# Refining a minibinder against an SRPBCC domain protein

The target was a ligand-binding SRPBCC domain-containing protein from the bacterial family Halieaceae, possibly a single domain of a longer chain. The binding site ran along its N-terminal strand and took in an arginine-rich helix, neighbouring strands and loops, and the C-terminal tail.

Target sequence: MPGFVFSSTLALPLADASARLLRPPAVNAELGPWLRMTMPAPWGERPLPDWPVGRPLFRSVILLLGVLPLDLHHFRLEATGEAGFYERSSSLVMRSWRHKRLLRAAPGGTLVEDRVVFACRLPGLGSLLAPVYRAVFRHRHRRLRRWYAQVGKQAP

Starting minibinder, 82 residues: EKYASLRALITALDEYAVKNGIDLIFAITFDEDGDAISADIFVSGATEDFLEYAKKSIKDLGLKIESFSYDKDTGTAKIRVV

Predicted starting complex, target first:
Amino acid sequence: MPGFVFSSTLALPLADASARLLRPPAVNAELGPWLRMTMPAPWGERPLPDWPVGRPLFRSVILLLGVLPLDLHHFRLEATGEAGFYERSSSLVMRSWRHKRLLRAAPGGTLVEDRVVFACRLPGLGSLLAPVYRAVFRHRHRRLRRWYAQVGKQAP
Amino acid sequence: EKYASLRALITALDEYAVKNGIDLIFAITFDEDGDAISADIFVSGATEDFLEYAKKSIKDLGLKIESFSYDKDTGTAKIRVV
Repeated sequence: MPGFVFSSTLALPLADASARLLRPPAVNAELGPWLRMTMPAPWGERPLPDWPVGRPLFRSVILLLGVLPLDLHHFRLEATGEAGFYERSSSLVMRSWRHKRLLRAAPGGTLVEDRVVFACRLPGLGSLLAPVYRAVFRHRHRRLRRWYAQVGKQAP
Repeated sequence: EKYASLRALITALDEYAVKNGIDLIFAITFDEDGDAISADIFVSGATEDFLEYAKKSIKDLGLKIESFSYDKDTGTAKIRVV
């Protein structure tokens, strides 16, 4: 199954990164303005470390520009905590979607690592969608870098 | 092997970048068998000194630059490593 890892070091302490990044509104802030995932109550109002694991939790519509439905994502966590989460989901498009986000203390603040491995339901679609999902995660990390840039951008 | 070399590269470049206010995004691509095949390094706030350090670090770890671009006007760079 195709996969990739994205990583960046953010200029804030681990506890602050955990508190800020592991929330549903923060996930959508990373995806914006291009994509949005619907997050029904009560899950949209709770930090991801507080979500139950091991069972299907809710269905999320993935929207392009807030309006065009692209997929129906069946959200499920295998693990979650203050250091990140391990998602094991499926969708109308994906037979399996595995996403692990890990936060670790590092020189300069917090290393954020996103590992993704997926398989599409249609044979061959994975090679077409792999560059799309790499671009999505590059975009997410570009937004995180912009918000939590290293020391030189924080000085003034 | 390659994954270990790419991780060592990430560590070295990230340490330099943190000290010098440079922003990096690292992306490792895996093939169908789960083996690392390439990495992309996206740089914001690139300096000539950083890029020289990156090229040396890539070479010292036995990795090869497949492509390299640097836009001096925006201070952005992309390095593809194999």

All structures and effects described here were computed from a structural model, so they are plausible but have not been measured.

In the starting complex, the binder's first strand paired with the target's N-terminal strand. Binder Phe26, Ile28 and Phe30 made backbone hydrogen bonds to target Ser7, Val5 and Gly3, respectively, and binder Glu32 continued the pairing to target Met1. The binder's first helix and second strand added side-chain contacts. Each variant was made from, and compared with, the best binder design so far, called the baseline.

## The paired strand and the binder's first helix

The first variant carried F26Y, and its predicted effect was strongly negative. Binder Phe26 had held target Ser7 through its backbone, yet with one hydroxyl added to the ring, the binder could no longer be placed reliably on the target. The contacts did not explain this, since tyrosine can make the same backbone bond.

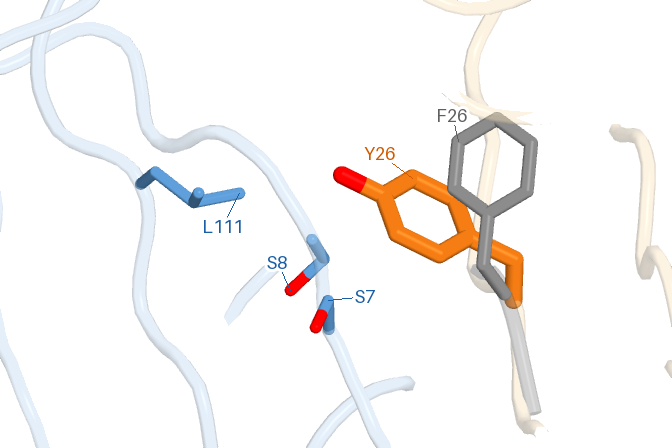
F26Y beside target Ser7, Ser8 and Leu111, with the old side chain in gray, the new one in orange and target residues in blue. The close-ups each come from a single predicted structure, whose polar contacts are dashed; the discussion ignores those that don't recur across predictions.

G21Y+T29W+S44D had a large negative predicted effect. In a binder loop, Gly21 had only grazed the target's tail, whereas Tyr21 lay against Lys153 and Gln154 there and hydrogen-bonded to the Lys153 backbone. On the first strand, Trp29 replaced a threonine that made little contact and rested on target Phe4, Phe6 and Arg134. On the second, neither Ser44 nor Asp44 engaged the target steadily. Meanwhile, binder Val18 lost target Pro107, and binder Ile25 lost target Arg145. The bulky rings may have gained their contacts by displacing more useful ones.

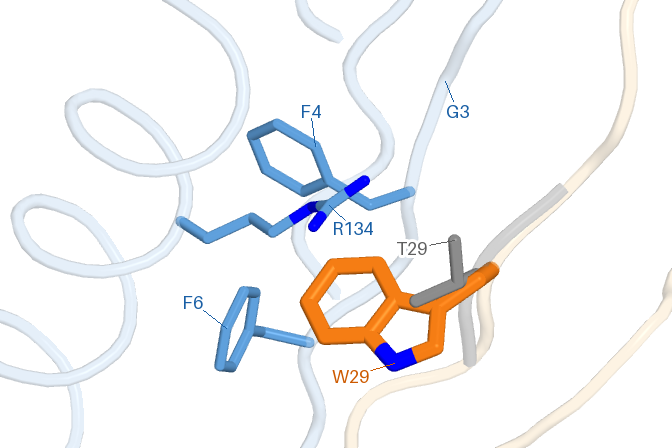
T29W with target Gly3, Phe4, Phe6 and Arg134.

For V18L, the predicted effect was sharply negative. Val18, in the binder's first helix, had nestled against the target loop at Pro107 and Gly108, and the leucine variant gave no dependable complex. Leucine is also hydrophobic but reaches further, which suggests that there was little spare room against this loop.

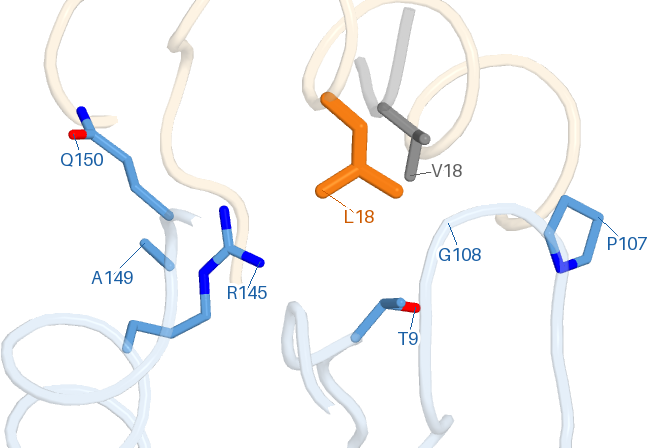
V18L with target residues including Thr9, Pro107 and Gly108.

Next came Y3E+I25E, with a strongly negative predicted effect. Tyr3, in the binder's helix, had merely brushed target Arg115, but binder Ile25 had sat among target Phe6, His141, Arg142 and Arg145. The variant's position on the target was uncertain. Nearby arginines can make glutamate look attractive, but partly burying a charge against a phenylalanine is probably costly. The shares of the two changes could not be separated.

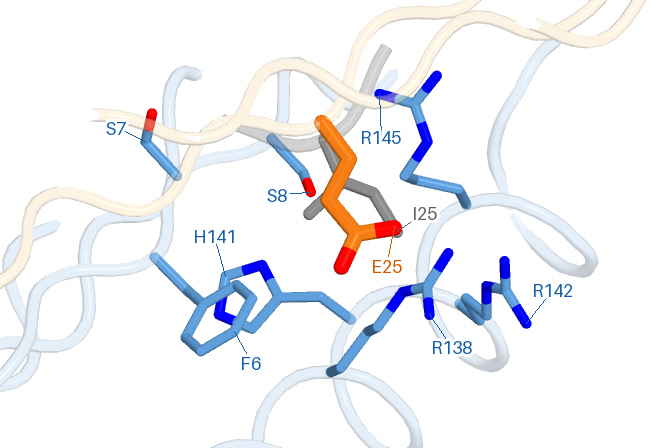
I25E among target Phe6, His141, Arg142, Arg145 and their neighbours.

The predicted effect of Y3Q+F26Y was negative. Binder Gln3 skimmed target Arg115 as the tyrosine had, and binder Tyr26 kept the backbone bond to target Ser7. Binder Arg7 now lay close to target Arg115, a possible source of repulsion. The loss was smaller than with F26Y alone, for no reason evident in the contacts.

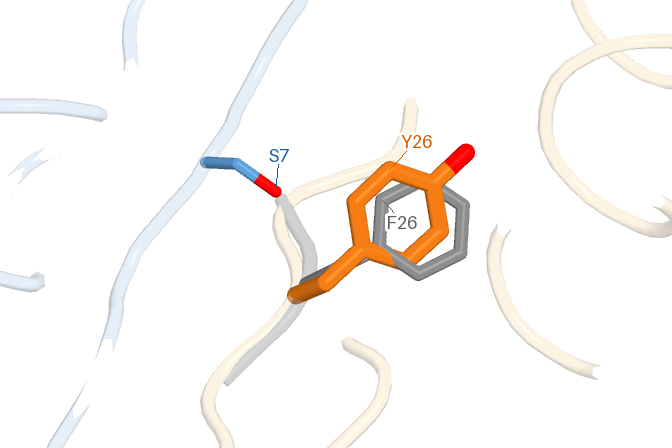
F26Y next to target Ser7.

With F26L+A27Q, the predicted effect was heavily negative. These neighbours lay in the middle of the paired strand, where binder Phe26 had bonded to target Ser7 and the methyl group of binder Ala27 had met target Phe6. No trustworthy arrangement emerged for the variant. A long, polar glutamine may have fitted poorly against that ring, although the leucine could also have been responsible.

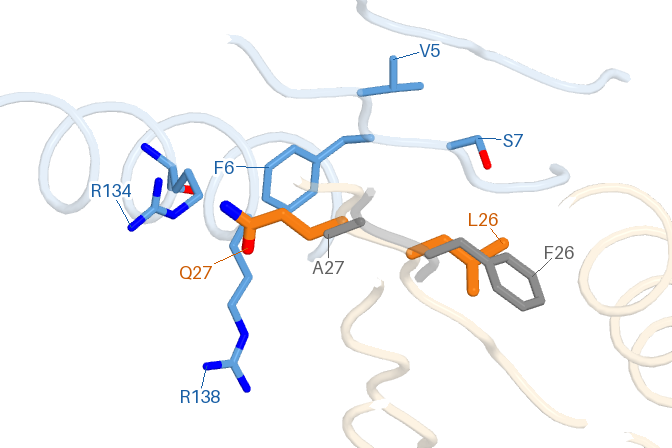
F26L+A27Q laid onto the earlier design's pose, with target Val5, Phe6, Ser7, Arg134 and Arg138.

## The two binder strands and their flanking loops

I22N+I25W+F42Y produced a large negative predicted effect. In the baseline, binder loop residue Ile22 had lightly touched target Gln150, binder Ile25 had fitted between target Phe6 and the target helix, and second-strand Phe42 had leaned on target Arg138. The variant had no well-defined placement. Tryptophan was plausibly too large for the space at position 25, but it was not tested alone.

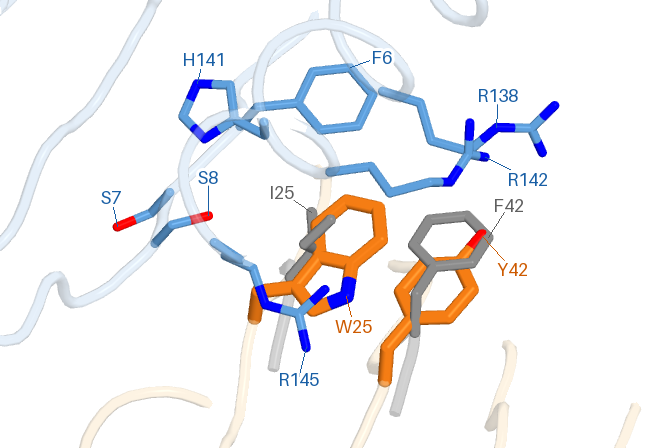
I25W+F42Y with target residues including Phe6, Arg138, His141, Arg142 and Arg145.

The variant V18D+F30Y+A46G had a strongly negative predicted effect and yielded no reliable complex. Aspartate put a charge where binder Val18 had met target Pro107 and Gly108. Tyrosine added a hydroxyl to binder Phe30, whose ring had covered target Gly3, Phe4, Val5 and Arg115. Either polar group could have spoiled that packing. Binder Ala46, in a loop, had made no lasting contact, though glycine might have loosened the chain.

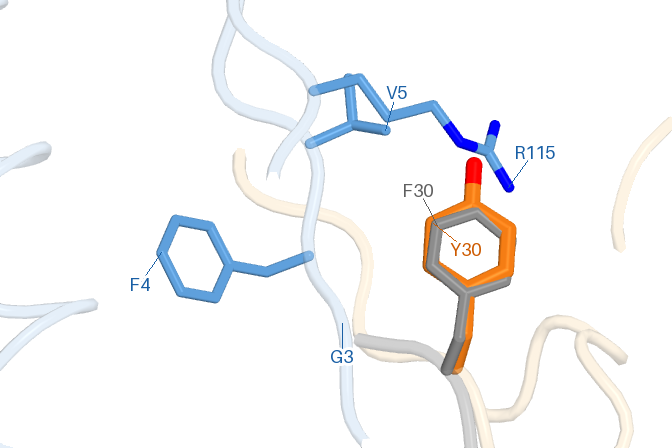
F30Y superimposed on the earlier design's pose, with target Gly3, Phe4, Val5 and Arg115.

When D31E+F42L+S44E was tried, the predicted effect was steeply negative. Binder Asp31 had scarcely reached target Met1 from its loop, and binder Ser44 had no steady partner, so the only firm contact at stake was that of binder Phe42 with target Arg138. Leucine may have been a poor substitute for a flat ring against arginine, but without a credible structure the cause remained open.

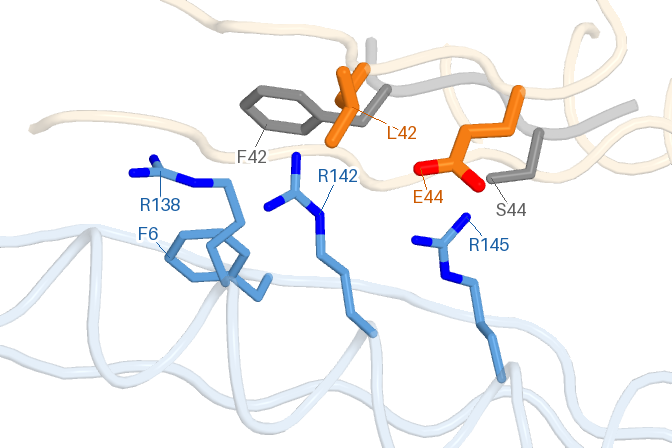
F42L+S44E with target Phe6, Arg138, Arg142 and Arg145.

R7E+F30Y was strongly negative in its predicted effect, and the binder's placement was again unresolved. Arg7, in the binder's helix, had formed a salt bridge with target Glu113 while lying near target Arg104. Reversing its charge might have eased one repulsion but would have set two acids side by side. F30Y, shared with an earlier unsuccessful variant, was another suspect.

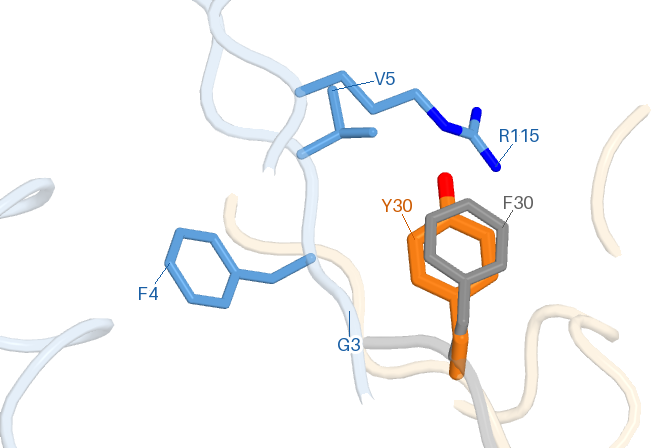
F30Y in this variant, overlaid on the earlier design's pose, with target Gly3, Phe4, Val5 and Arg115.

## Facing target Phe6 and the arginine-rich helix

The single change I25L had a large negative predicted effect. Binder Ile25 had fitted among target Phe6, His141, Arg142 and Arg145, and with leucine no convincing complex formed. The two side chains share their size and hydrophobic character but branch at different carbons. This position therefore seemed to depend on isoleucine's shape, or on its preference for strands. The starting design was still the baseline.

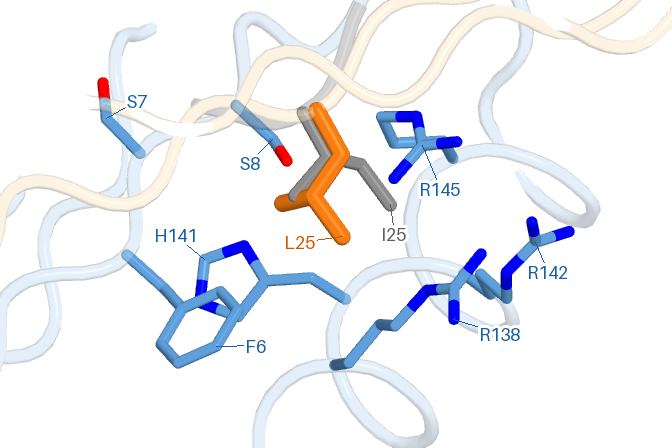
I25L with target residues including Phe6, His141, Arg142 and Arg145.

For F42D, the predicted effect was positive. Where binder Phe42 had rested on target Arg138, Asp42 formed salt bridges with target Arg138 and Arg142. A carboxylate apparently suited this positively charged helix better than a ring did, even though binder Lys78 now lay near the like charge of target Arg142. This variant became the baseline.

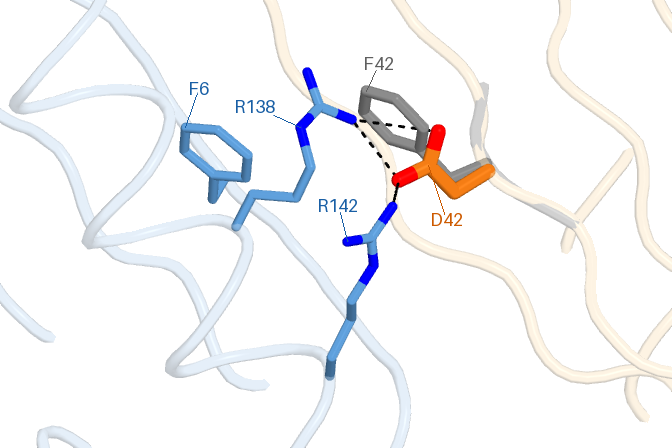
F42D with target Phe6, Arg138 and Arg142.

A27G+D35N was roughly neutral in its predicted effect. Without the alanine methyl that had met target Phe6, binder Gly27 only grazed target Val5 and Phe6. Binder loop position 35 had no steady target contact with either side chain. The methyl thus appeared dispensable, unless the two changes offset each other. Neither was kept.

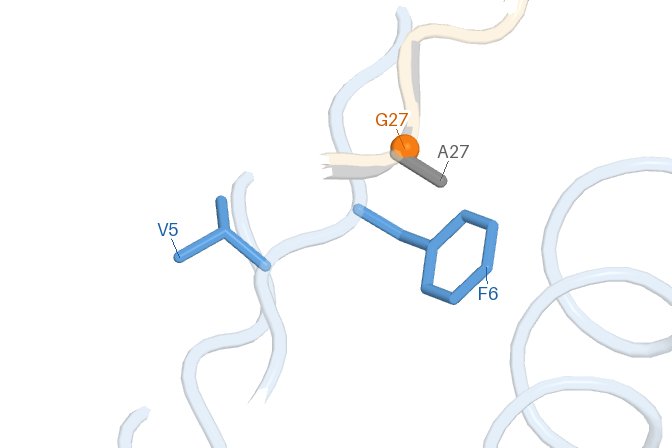
A27G beside target Val5 and Phe6.

The predicted effect of I25Y+A27M+F30L was strongly negative, and the binder could not be positioned with confidence. The changes enlarged both binder side chains that had met target Phe6 and removed the ring that had covered target Gly3, Phe4 and Val5. The strand stayed largely hydrophobic, so a mismatch of shape was a likely cause, though no single change could be blamed.

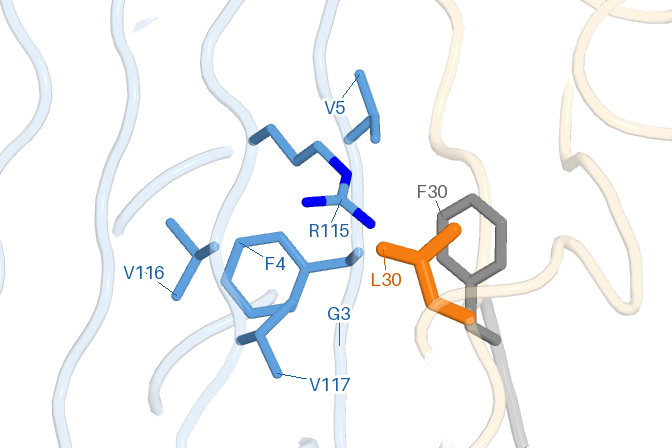
F30L with target residues including Gly3, Phe4, Val5 and Arg115.

## The rim, from target Arg145 to Glu113

D23N+S44D had a large positive predicted effect. Asp23, on the binder's first strand, had lain against target Arg145, Ala149 and Gln150, with a salt bridge to the arginine and a hydrogen bond to the glutamine's backbone. Asn23 kept the packing and that hydrogen bond, lost the salt bridge, and bonded to target Arg145 through its own backbone. Binder Asp44 now touched that arginine, unlike the serine before it, and binder Asp42 exchanged its bridge with target Arg138 for one with target Arg145.

The pair may have let this arginine settle against the acidic second strand. S44D had also appeared in a much poorer variant, so its value may depend on its companions. Both changes joined F42D in the baseline.

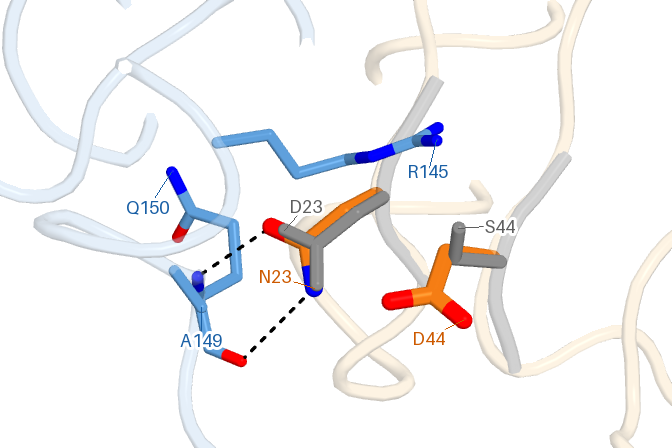
D23N+S44D with target Arg145, Ala149 and Gln150.

With I10R+T29I+I37T, the predicted effect was positive. In the binder's helix, Ile10 had hardly reached target Ser7. Arg10 lay against that serine, hydrogen-bonded to it and formed a salt bridge with target Glu113, despite approaching target Arg104. Binder Ile29 turned threonine's glancing contact with target Arg134 into firm packing, while position 37 on the second strand had no steady contact before or after. Arginine's reach and isoleucine's compact hydrophobic surface could each have helped. All three changes were carried forward.

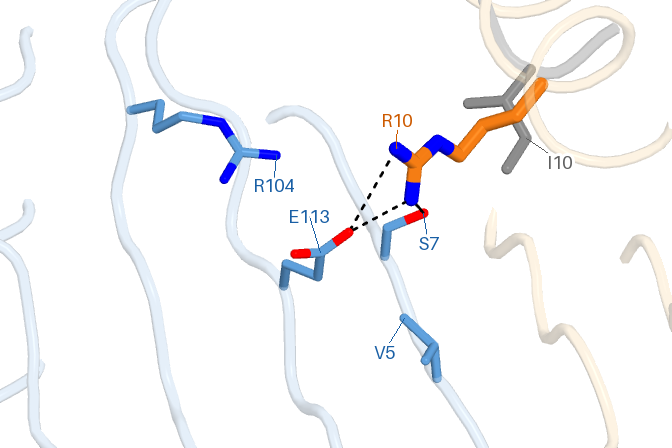
I10R with target Val5, Ser7, Arg104 and Glu113.

N23Y gave a negative predicted effect. Binder Tyr23 still rested on target Arg145 and Ala149 but lacked asparagine's packing and hydrogen bond with target Gln150. Binder Asp44 gained a salt bridge to target Arg145, while binder Asp42 lost its salt bridge and backbone hydrogen bond to that residue, and binder Val18 lost target Gly108. The large ring probably disturbed a polar network that a small amide had supported, and the change was dropped.

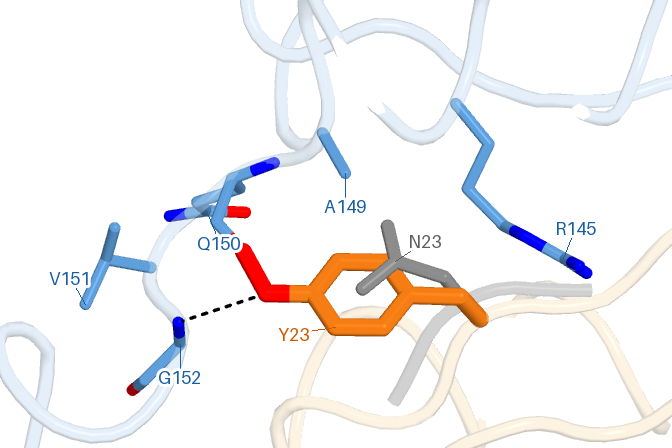
N23Y with target Arg145, Ala149, Gln150, Val151 and Gly152.

## The interface as a whole

The best design carried I10R+D23N+T29I+I37T+F42D+S44D. Relative to the start, the combined predicted effect was strongly positive, and the interface was modelled with confidence.

Final sequence: EKYASLRALRTALDEYAVKNGINLIFAIIFDEDGDATSADIDVDGATEDFLEYAKKSIKDLGLKIESFSYDKDTGTAKIRVV

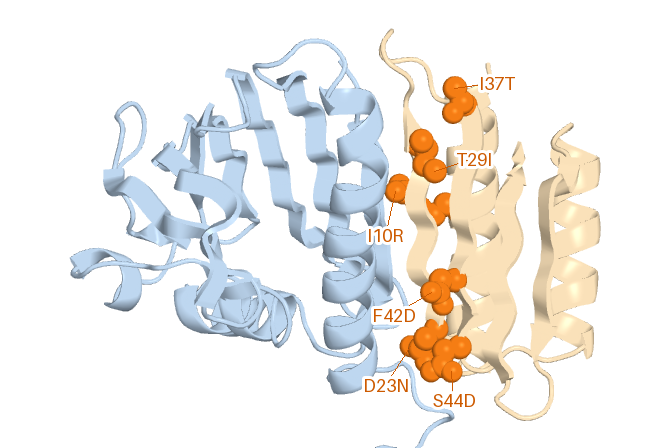
The whole final complex, with the target in pale blue, the binder in pale orange and the side chains that differ from the start as orange spheres.

The predictions favored a binder that paired its backbone with the target's N-terminal strand through positions 26, 28 and 30, extended by position 32. Around that pairing they favored closely fitted hydrophobic side chains: binder Ile25 between target Phe6 and the helix, binder Val18 against target Pro107 and Gly108, phenylalanine at binder positions 26 and 30, and a small residue at 27. Even I25L, V18L and F26Y were each costly alone. Variants with a charge at 18 or 25, or more bulk at 25, 27 or 29, such as a tryptophan ring, generally fared poorly too, although those changes always came with others and the compact Ile29 was accommodated.

The predicted gains came around this core, chiefly where polar side chains met the target's charges. The clearest was aspartate at binder position 42, facing the arginine-rich helix. In combination, the predictions also favored binder Asn23 and Asp44 around target Arg145, and binder Arg10 reaching target Ser7 and Glu113 alongside binder Ile29 on target Arg134. At binder position 23 they favored a small amide that could hydrogen-bond to the target's tail over a bulky tyrosine.